# A minibinder against the FliG C-terminal domain

The starting design is a helical minibinder of 94 residues, set against a flagellar motor switch protein FliG C-terminal domain-containing protein from unclassified Rhodospirillales. The target sequence may represent just one domain of that protein. All structures here are predicted, and every effect on binding is judged from those predictions rather than measured.

Target: MDVSVNKTGQNTYVVALGEKRAVLNDKDMKKLLRQVVETLLPDVIKLAPRPEDLPFRLKHANIVGVQTFLKSVDHAELVVFLKATEKDGPLQKKMQGAMDPASRKAMTEDLAQLAKAEQPPAMVERAFKNLTLKLNELEASGVIAYDT

Starting binder: NKEEKEARKKVLEGLLRIYLFFEEGKYVEAALAANRVLEDIEKNPKKFGDEFKAIFRRFLRYLVPEFEKFKKKNSSLIKYIIKKIREAIKKLSQ

The two are predicted to dock like this:
């Protein structure tokens, strides 16, 4: 079956499917695109947070939410995460700034102990996964938000 | 080759995702999707040829005004992603 899409005006498109034709505007074309993507590429329209997104999400989350996050997660996994992201200065500054002084001191000491050792990739992956699960939970409850 | 085709496919899917999120007004999701695409290209620049980089640069220039539409809602997030996009445009032009 022949298929074509042609813009015929400022806000006018003709979609041809064999002998049948439909006239669409910009809004109709966007709906069509979305339906095609939902059918052929369903994962594209769903943005499930990935562990790799964790630095971005934490850097832009509200500070009170980050404080709650830091109190809610496993300390050992947080140490692994912060070591794995040590080159991300803005992240490090925000995370440590959101800790109470005693927790910050403990974190600094634990990070110094890891400076000589490369962490196993599986341990890093598990830390990112578990921290992501907690962040997802706090986001769903509204504790974590990305408003200024 | 196969690795280059897969890398290009992932970036193209990311660009489509960014566009669709903008059409829904989901600017946080769009910013996250944009950050993923930028990081993927930065990690493995050798997987992308000059023609693809030129197309990608044109799309990045399109994204700046689209993100600007949401600046009043979250100026720090929007400022961050626009800065990162502009830096990427500059690197791709070298």

The binder's helix 1 lies along a hydrophobic patch formed by the target's Leu33, Val37 and Val44, with salt bridges to the target's Lys30 and Arg34 at one end. Helix 2 covers the target's Leu47, Arg50, Asp53 and Phe56, while helix 4 rests against the target's Phe56 and His60.

Every mutation is in the binder. Each trial is built on, and compared with, the best design so far, which we call the reference.

## Helix 2 and the target's charged patch

Trial 1 changes Ala31 to Gly, Leu32 to Ile, Arg36 to Gln and Tyr80 to His, and the modelled interface improves. Binder Arg36 formed a salt bridge with the target's Asp53, but also brought its positive charge close to the target's Arg50. Neutral Gln hydrogen-bonds to that same Asp53 and keeps the bond to the backbone of target Ala48, while binder Glu39 now pairs with Arg50. Ile32 retains the old leucine's contacts and adds target Arg57, His80 keeps target Phe56 but lets go of His60, and position 31 still only grazes Phe56.

Relief of charge repulsion is a plausible explanation, though no mutation is tested alone. All four go into the new reference.

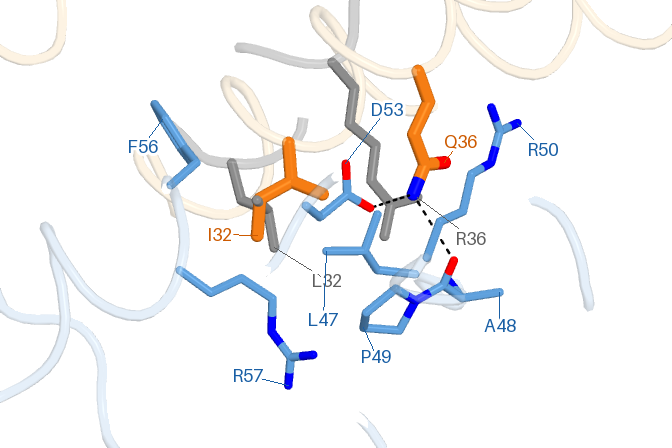
Arg36 to Gln and Leu32 to Ile near the target's Leu47, Arg50, Asp53 and Phe56, with old side chains in gray, new ones in orange and target residues in blue. Each close-up shows one of several predicted models, with close polar atoms joined by dashes; some don't hold up in repeat predictions, and the text doesn't count them.

## Helix 1 and the hydrophobic patch

Trial 2 combines Leu16 to Asp, Arg17 to Ile and Glu24 to Asn. The modelled interface deteriorates sharply, and the binder can no longer be placed reliably. In the reference, Leu16 sits against the target's Val37 and Val44, Arg17 hydrogen-bonds to the backbone of target Val44 and Lys46, and Glu24 pairs with target Arg34. A carboxylate is poorly suited to a pair of valines, an Ile side chain cannot donate hydrogen bonds, and Asn has no charge to offer. Any of these could be responsible, and none is kept.

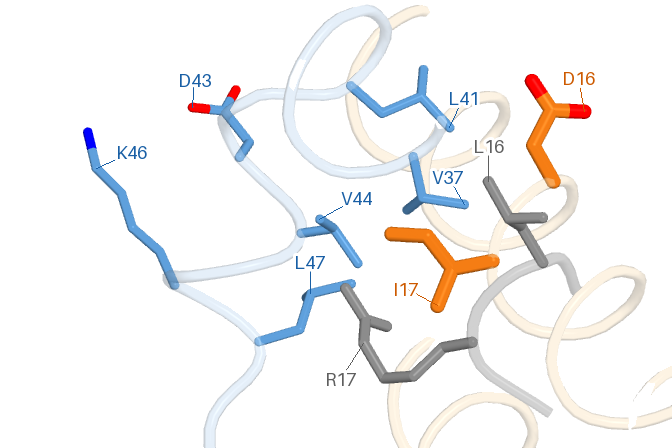
Arg17 to Ile and Leu16 to Asp beside the target's Val37, Val44 and Lys46.

In trial 3, Leu16 to Phe, Arg17 to Glu and Gln36 to Asn make the modelled interaction much weaker, with no dependable pose. Phe is hydrophobic but may be too bulky for the space by the target's valines. Glu cannot donate to backbone carbonyls as Arg does, and Asn, a methylene shorter than Gln, may not span the target's Ala48 and Asp53. The reference stands.

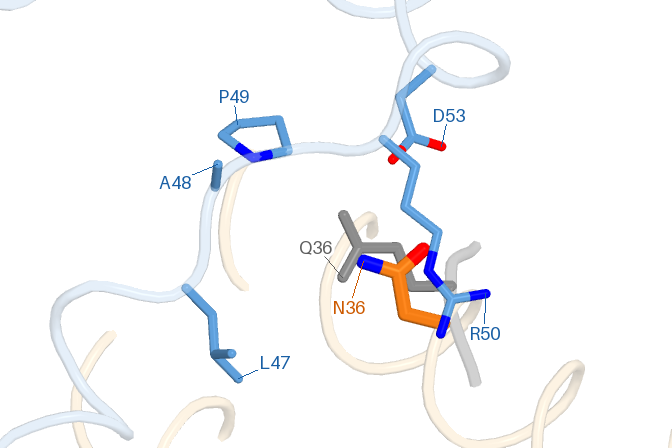
Gln36 to Asn among the target's Ala48, Arg50 and Asp53.

Trial 4 makes Leu16 to Val and Leu20 to Met, and the modelled interface deteriorates severely. Both leucines touched the target's Val37, and without them the binder finds no settled position. Since the replacements are also hydrophobic, shape probably matters here: Val is shorter and less comfortable in a helix, and Met is more flexible. Both are dropped.

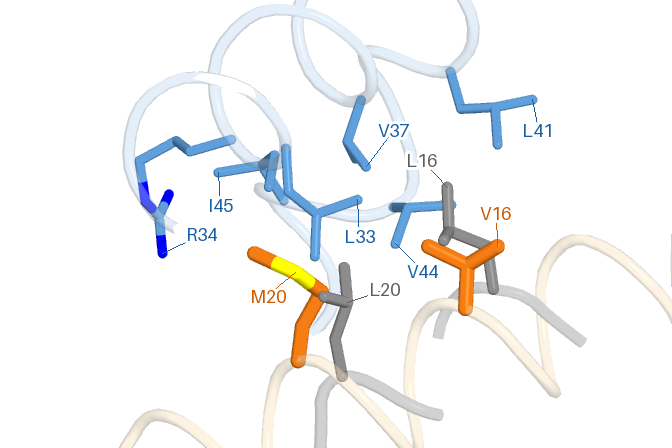
Leu20 to Met and Leu16 to Val facing the target's Leu33, Val37 and Val44.

With Glu13 to Gln, Leu16 to Ala, Arg17 to Lys and Leu20 to Arg in trial 5, the modelled interaction gets far weaker. Together these residues covered the target's Val37 and Val44. There is no trustworthy pose to inspect, but Ala would leave a gap, Arg20 would bring charge onto a nonpolar surface, and Lys lacks the broad guanidinium group that can bridge neighbouring carbonyls. The reference is unchanged.

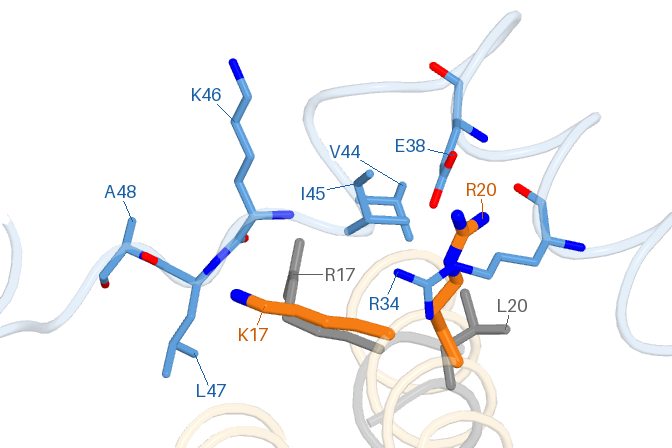
Arg17 to Lys and Leu20 to Arg, laid onto the earlier design's pose, near the target's Arg34, Val44 and Lys46.

## The aromatic patch and the middle of the interface

Trial 6 changes Val28 to Phe and Phe48 to Leu, and the modelled interaction gets stronger. At the start of helix 2, Val28 reached only the target's His60 and Tyr146. The phenyl ring keeps those and extends to target Phe56 and Arg57, surroundings that suit a flat aromatic group. Binder Leu77 also picks up target Asp147, while Ile32 gives up Arg57. Position 48 lies in a loop and makes no consistent target contact either way, so Phe28 is the likelier contributor, although it is not isolated. Both mutations carry forward.

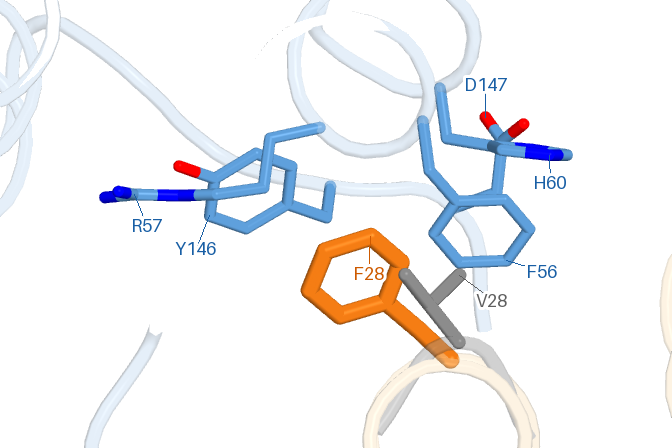
Val28 to Phe against the target's Phe56, Arg57, His60 and Tyr146.

Trial 7 brings Leu16 to Ile, Glu24 to Asp, Ile32 to Ser and Gln36 to Glu. The modelled interface deteriorates badly, leaving the binder's placement uncertain. Ser would remove the hydrophobic bulk that lay on the target's Leu47 and Phe56, and Glu36 would put a negative charge where Gln hydrogen-bonded to target Asp53. On helix 1, Ile changes the shape presented to the target's valines, and Asp shortens the reach to its Arg34. The set is discarded.

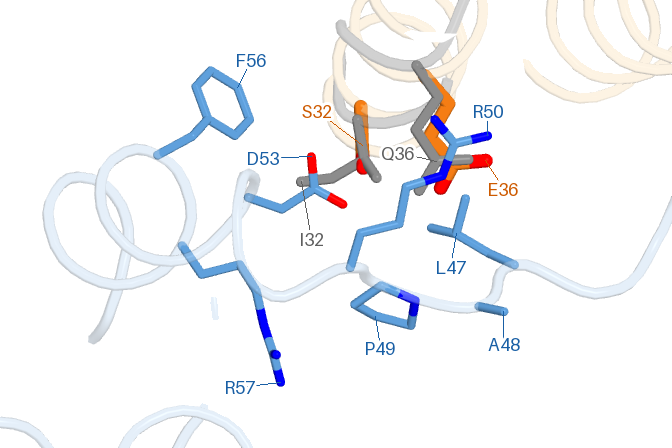
Ile32 to Ser and Gln36 to Glu, laid onto the earlier design's pose, by the target's Leu47, Arg50, Asp53 and Phe56.

Asp40 to Asn and Leu77 to Met, in trial 8, leave the modelled interaction much weaker and the complex poorly defined. On helix 2, Asp40 made a salt bridge with the target's Arg50, which a neutral amide cannot preserve. On helix 4, Leu77 fitted against target Phe56, His60 and Asp147, perhaps more snugly than Met can. The two effects cannot be separated, and neither mutation stays.

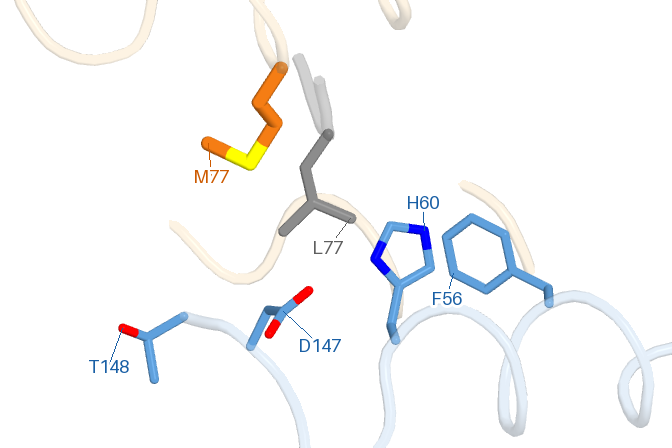
Leu77 to Met, laid onto the earlier design's pose, next to the target's Phe56, His60 and Asp147.

Trial 9 tests Arg17 to Gln, Phe21 to Ile, Glu29 to His and Leu77 to Phe, and the modelled interface deteriorates greatly. No convincing pose emerges. Binder Phe21 and Glu29 both touched the target's Leu47, so that contact is reshaped from two helices at once. Gln17 may also fall short of the target backbone that Arg held, and Phe77 may crowd target Phe56. We stay with the reference.

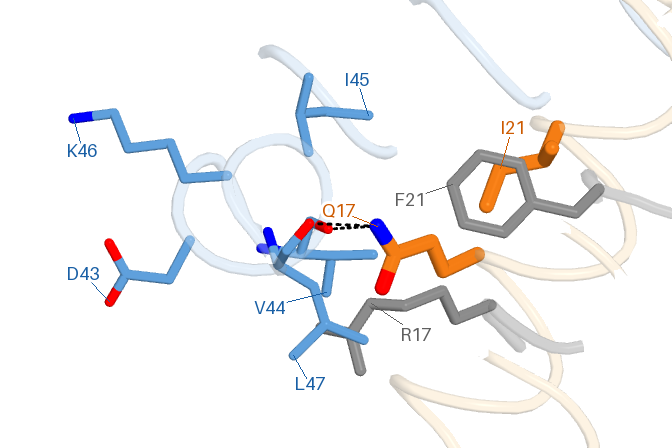
Arg17 to Gln and Phe21 to Ile along the target's Val44, Lys46 and Leu47.

In trial 10, Tyr19 to Phe and Phe21 to Tyr remove one hydroxyl from helix 1 and add another. The modelled interaction becomes far weaker, without a reliable pose. Tyr19 lay against the target's Leu33 and Phe21 against its Leu47. Burying a hydroxyl by Leu47 could be costly, but these contacts do not really explain so large an effect. Neither change is retained.

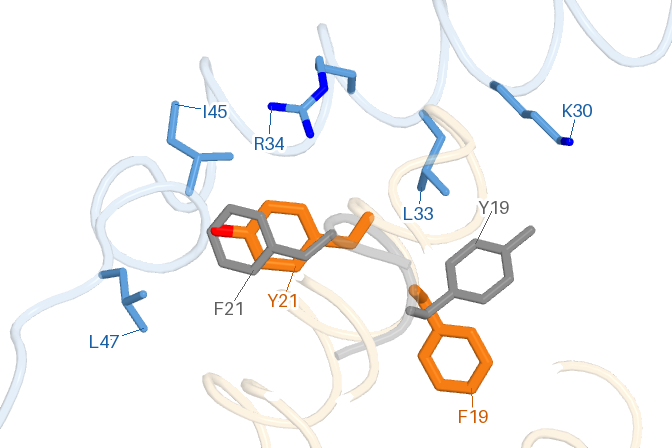
Tyr19 to Phe and Phe21 to Tyr, laid onto the earlier design's pose, near the target's Leu33 and Leu47.

## Around the target's Phe56 and out toward Arg34

Trial 11 changes Phe28 to Leu, Ile32 to Phe and His80 to Ile, and the modelled interface deteriorates steeply. All three original side chains met the target's Phe56, and the variant has no well-defined way of docking. Leu28 probably covers less of the aromatic patch, Phe32 may be too large for the space between target Leu47 and Phe56, and Ile80 gives up a flat ring. The reference holds.

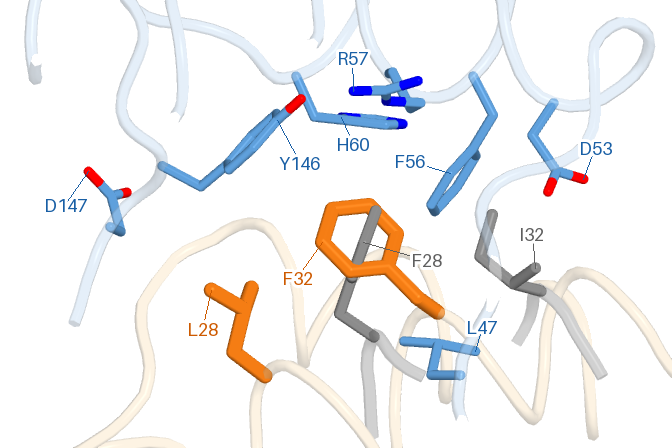
Ile32 to Phe and Phe28 to Leu with the target's Leu47, Phe56, His60 and Tyr146.

With Ile32 to Met and Asn35 to Val in trial 12, the modelled interaction gets weaker. Met32 keeps the isoleucine's partners and also reaches the target's Pro49 and Arg57, while Val35 settles against target Phe56, which Asn only brushed. However, binder Glu39 loses its salt bridge to target Arg50, and binder Leu77 leaves target Asp147. Extra packing in one place seems not to repay what is disturbed elsewhere, and the pair is set aside.

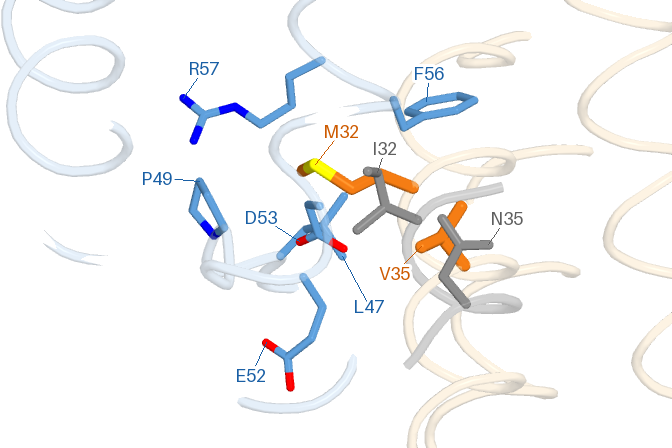
Ile32 to Met and Asn35 to Val near the target's Leu47, Pro49, Asp53 and Phe56.

Trial 13 introduces Leu16 to Trp, Arg17 to Phe, Glu24 to Trp and Gly31 to Leu. The modelled interface deteriorates drastically, and no pose can be trusted. These side chains cannot reproduce Arg17's hydrogen bonds to the target backbone or Glu24's salt bridge to target Arg34. Added bulk by the target's Val37 and Phe56 may also hold the surfaces apart. None carries forward.

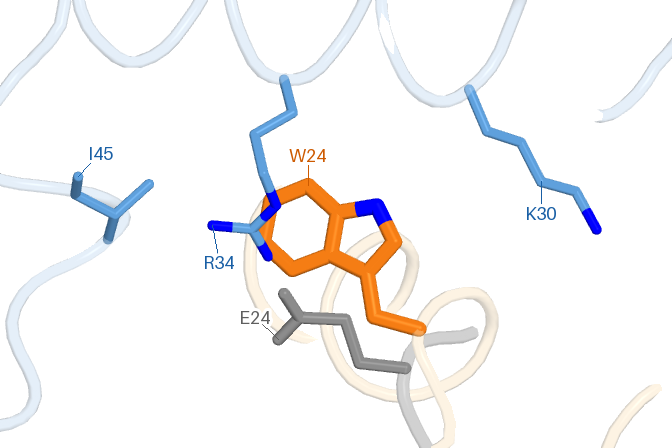
Glu24 to Trp, laid onto the earlier design's pose, beside the target's Lys30 and Arg34.

Phe28 to Tyr and Ser75 to Asn make up trial 14, and the modelled interface improves. Tyr28 meets the same target residues as Phe did: Phe56, Arg57, His60 and Tyr146. Position 75, on helix 4, has no persistent target contact before or after. The only new feature is that binder Lys10 comes near the like-charged target Arg50, so the contacts do not account for the gain. This variant becomes the reference.

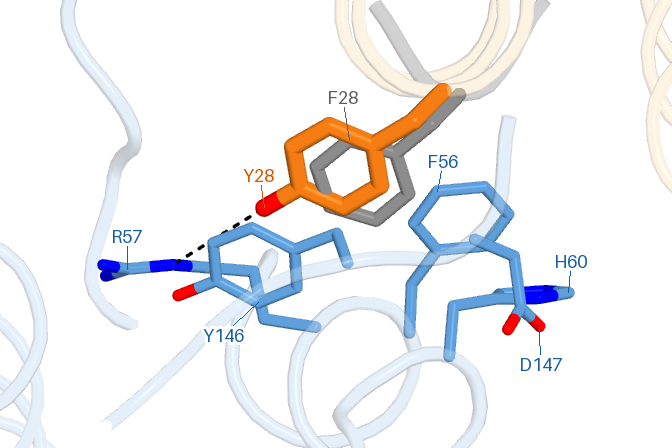
Phe28 to Tyr amid the target's Phe56, Arg57, His60 and Tyr146.

Trial 15 changes Gly31 to Leu and returns Asn75 to Ser, and the modelled interaction gets much weaker. Leu31 presses on the target's Phe56, which Gly hardly reached, but binder Leu77 loses that ring and binder Ile32 loses target Asp53. Ser75 was present in earlier references, so the likelier cause is Leu31 acting as a wedge between the surfaces. The reference keeps Gly31 and Asn75.

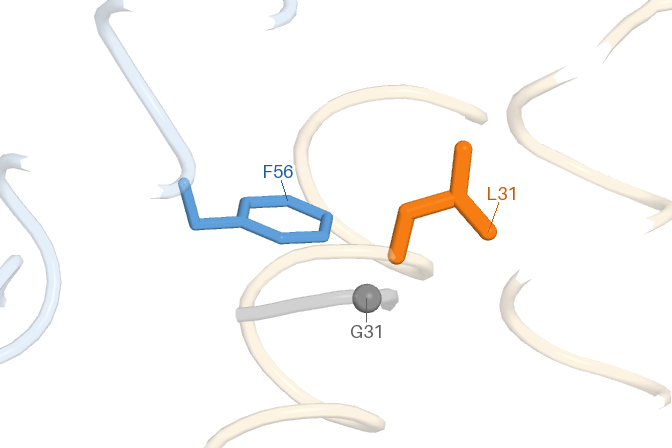
Gly31 to Leu opposite the target's Phe56.

In trial 16, Glu24 to Asp and Ala33 to Lys make the modelled interface deteriorate sharply, with no credible pose. Asp keeps the charge that paired with the target's Arg34 but may lack the reach. Binder Ala33 sat just at the edge of target Leu47, where a long, charged Lys may not fit. Both are left behind.

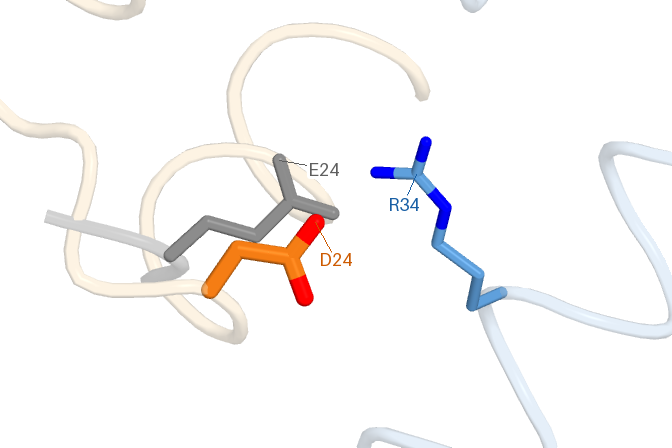
Glu24 to Asp, laid onto the earlier design's pose, facing the target's Arg34.

Trial 17 returns Tyr28 to Phe and adds Glu29 to Lys and Val37 to Ala. The modelled interaction gets stronger. Phe28 keeps the same partners, Lys29 lies against the target's Leu47 as Glu did, and binder position 37 has no regular target contact in either form.

The differences appear elsewhere. Binder Leu20 trades target Leu33 and Val37 for Val44 and a backbone hydrogen bond with Arg34. Binder Glu13 leaves target Val44, and binder Tyr27 reaches target Thr148. This suggests a small reseating of the helices, which cannot be assigned to any one mutation. All three are kept.

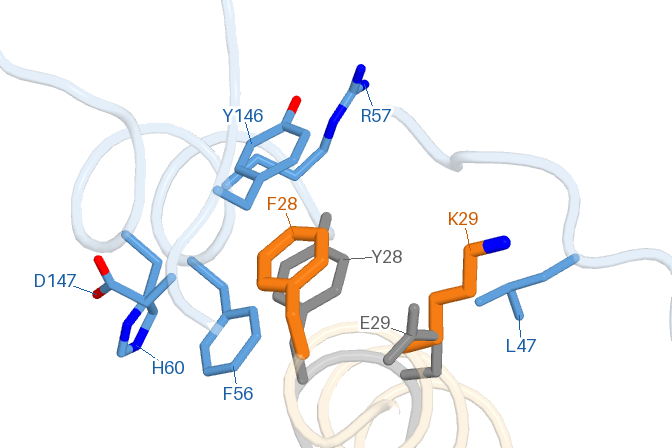
Tyr28 to Phe and Glu29 to Lys near the target's Leu47, Phe56, His60 and Tyr146.

## The resulting complex

The design from trial 17 is the best overall, with a confidently predicted interface and a much stronger modelled interaction than at the start. It carries Val28 to Phe, Glu29 to Lys, Ala31 to Gly, Leu32 to Ile, Arg36 to Gln, Val37 to Ala, Phe48 to Leu, Ser75 to Asn and Tyr80 to His.

Final binder: NKEEKEARKKVLEGLLRIYLFFEEGKYFKAGIAANQALEDIEKNPKKLGDEFKAIFRRFLRYLVPEFEKFKKKNNSLIKHIIKKIREAIKKLSQ

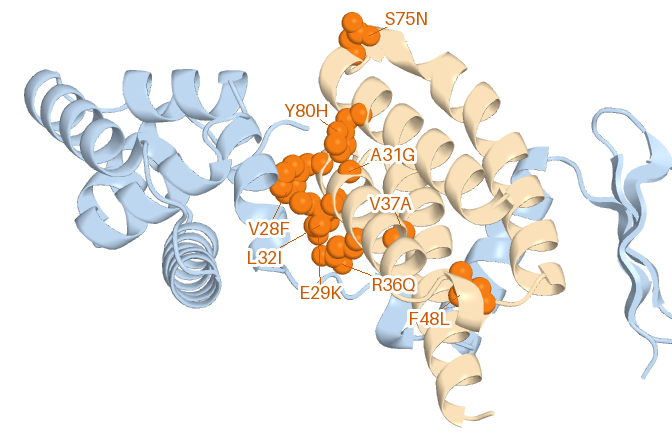
The whole final complex, with the target in pale blue, the binder in pale orange and side chains that differ from the start as orange spheres.

## What this target wants

Because the mutations came in groups, preferences at single positions are inferences. On helix 1, the predictions favor Leu16 and Leu20 against the target's valines, Arg17 donating hydrogen bonds to the backbone of target Asp43, Val44 and Lys46, and Tyr19 and Phe21 on target Leu33 and Leu47. Binder Glu23 and Glu24 supply long acidic side chains for target Lys30 and Arg34. Every variant that replaced Leu16, Arg17 or Glu24 fared much worse.

Around the target's Phe56, the predictions favor an aromatic ring at binder position 28, either Phe or Tyr, a very small residue at 31 and Ile at 32, with Leu77 and His80 closing in from helix 4. By the target's Arg50 and Asp53, they favor neutral Gln at binder position 36, with Glu39 and Asp40 providing the salt bridges to Arg50.

The models argue against putting charge on the hydrophobic patch, shortening side chains that make polar contacts, and adding bulk at binder position 31. A new contact is worth having only if the surrounding ones can still fit.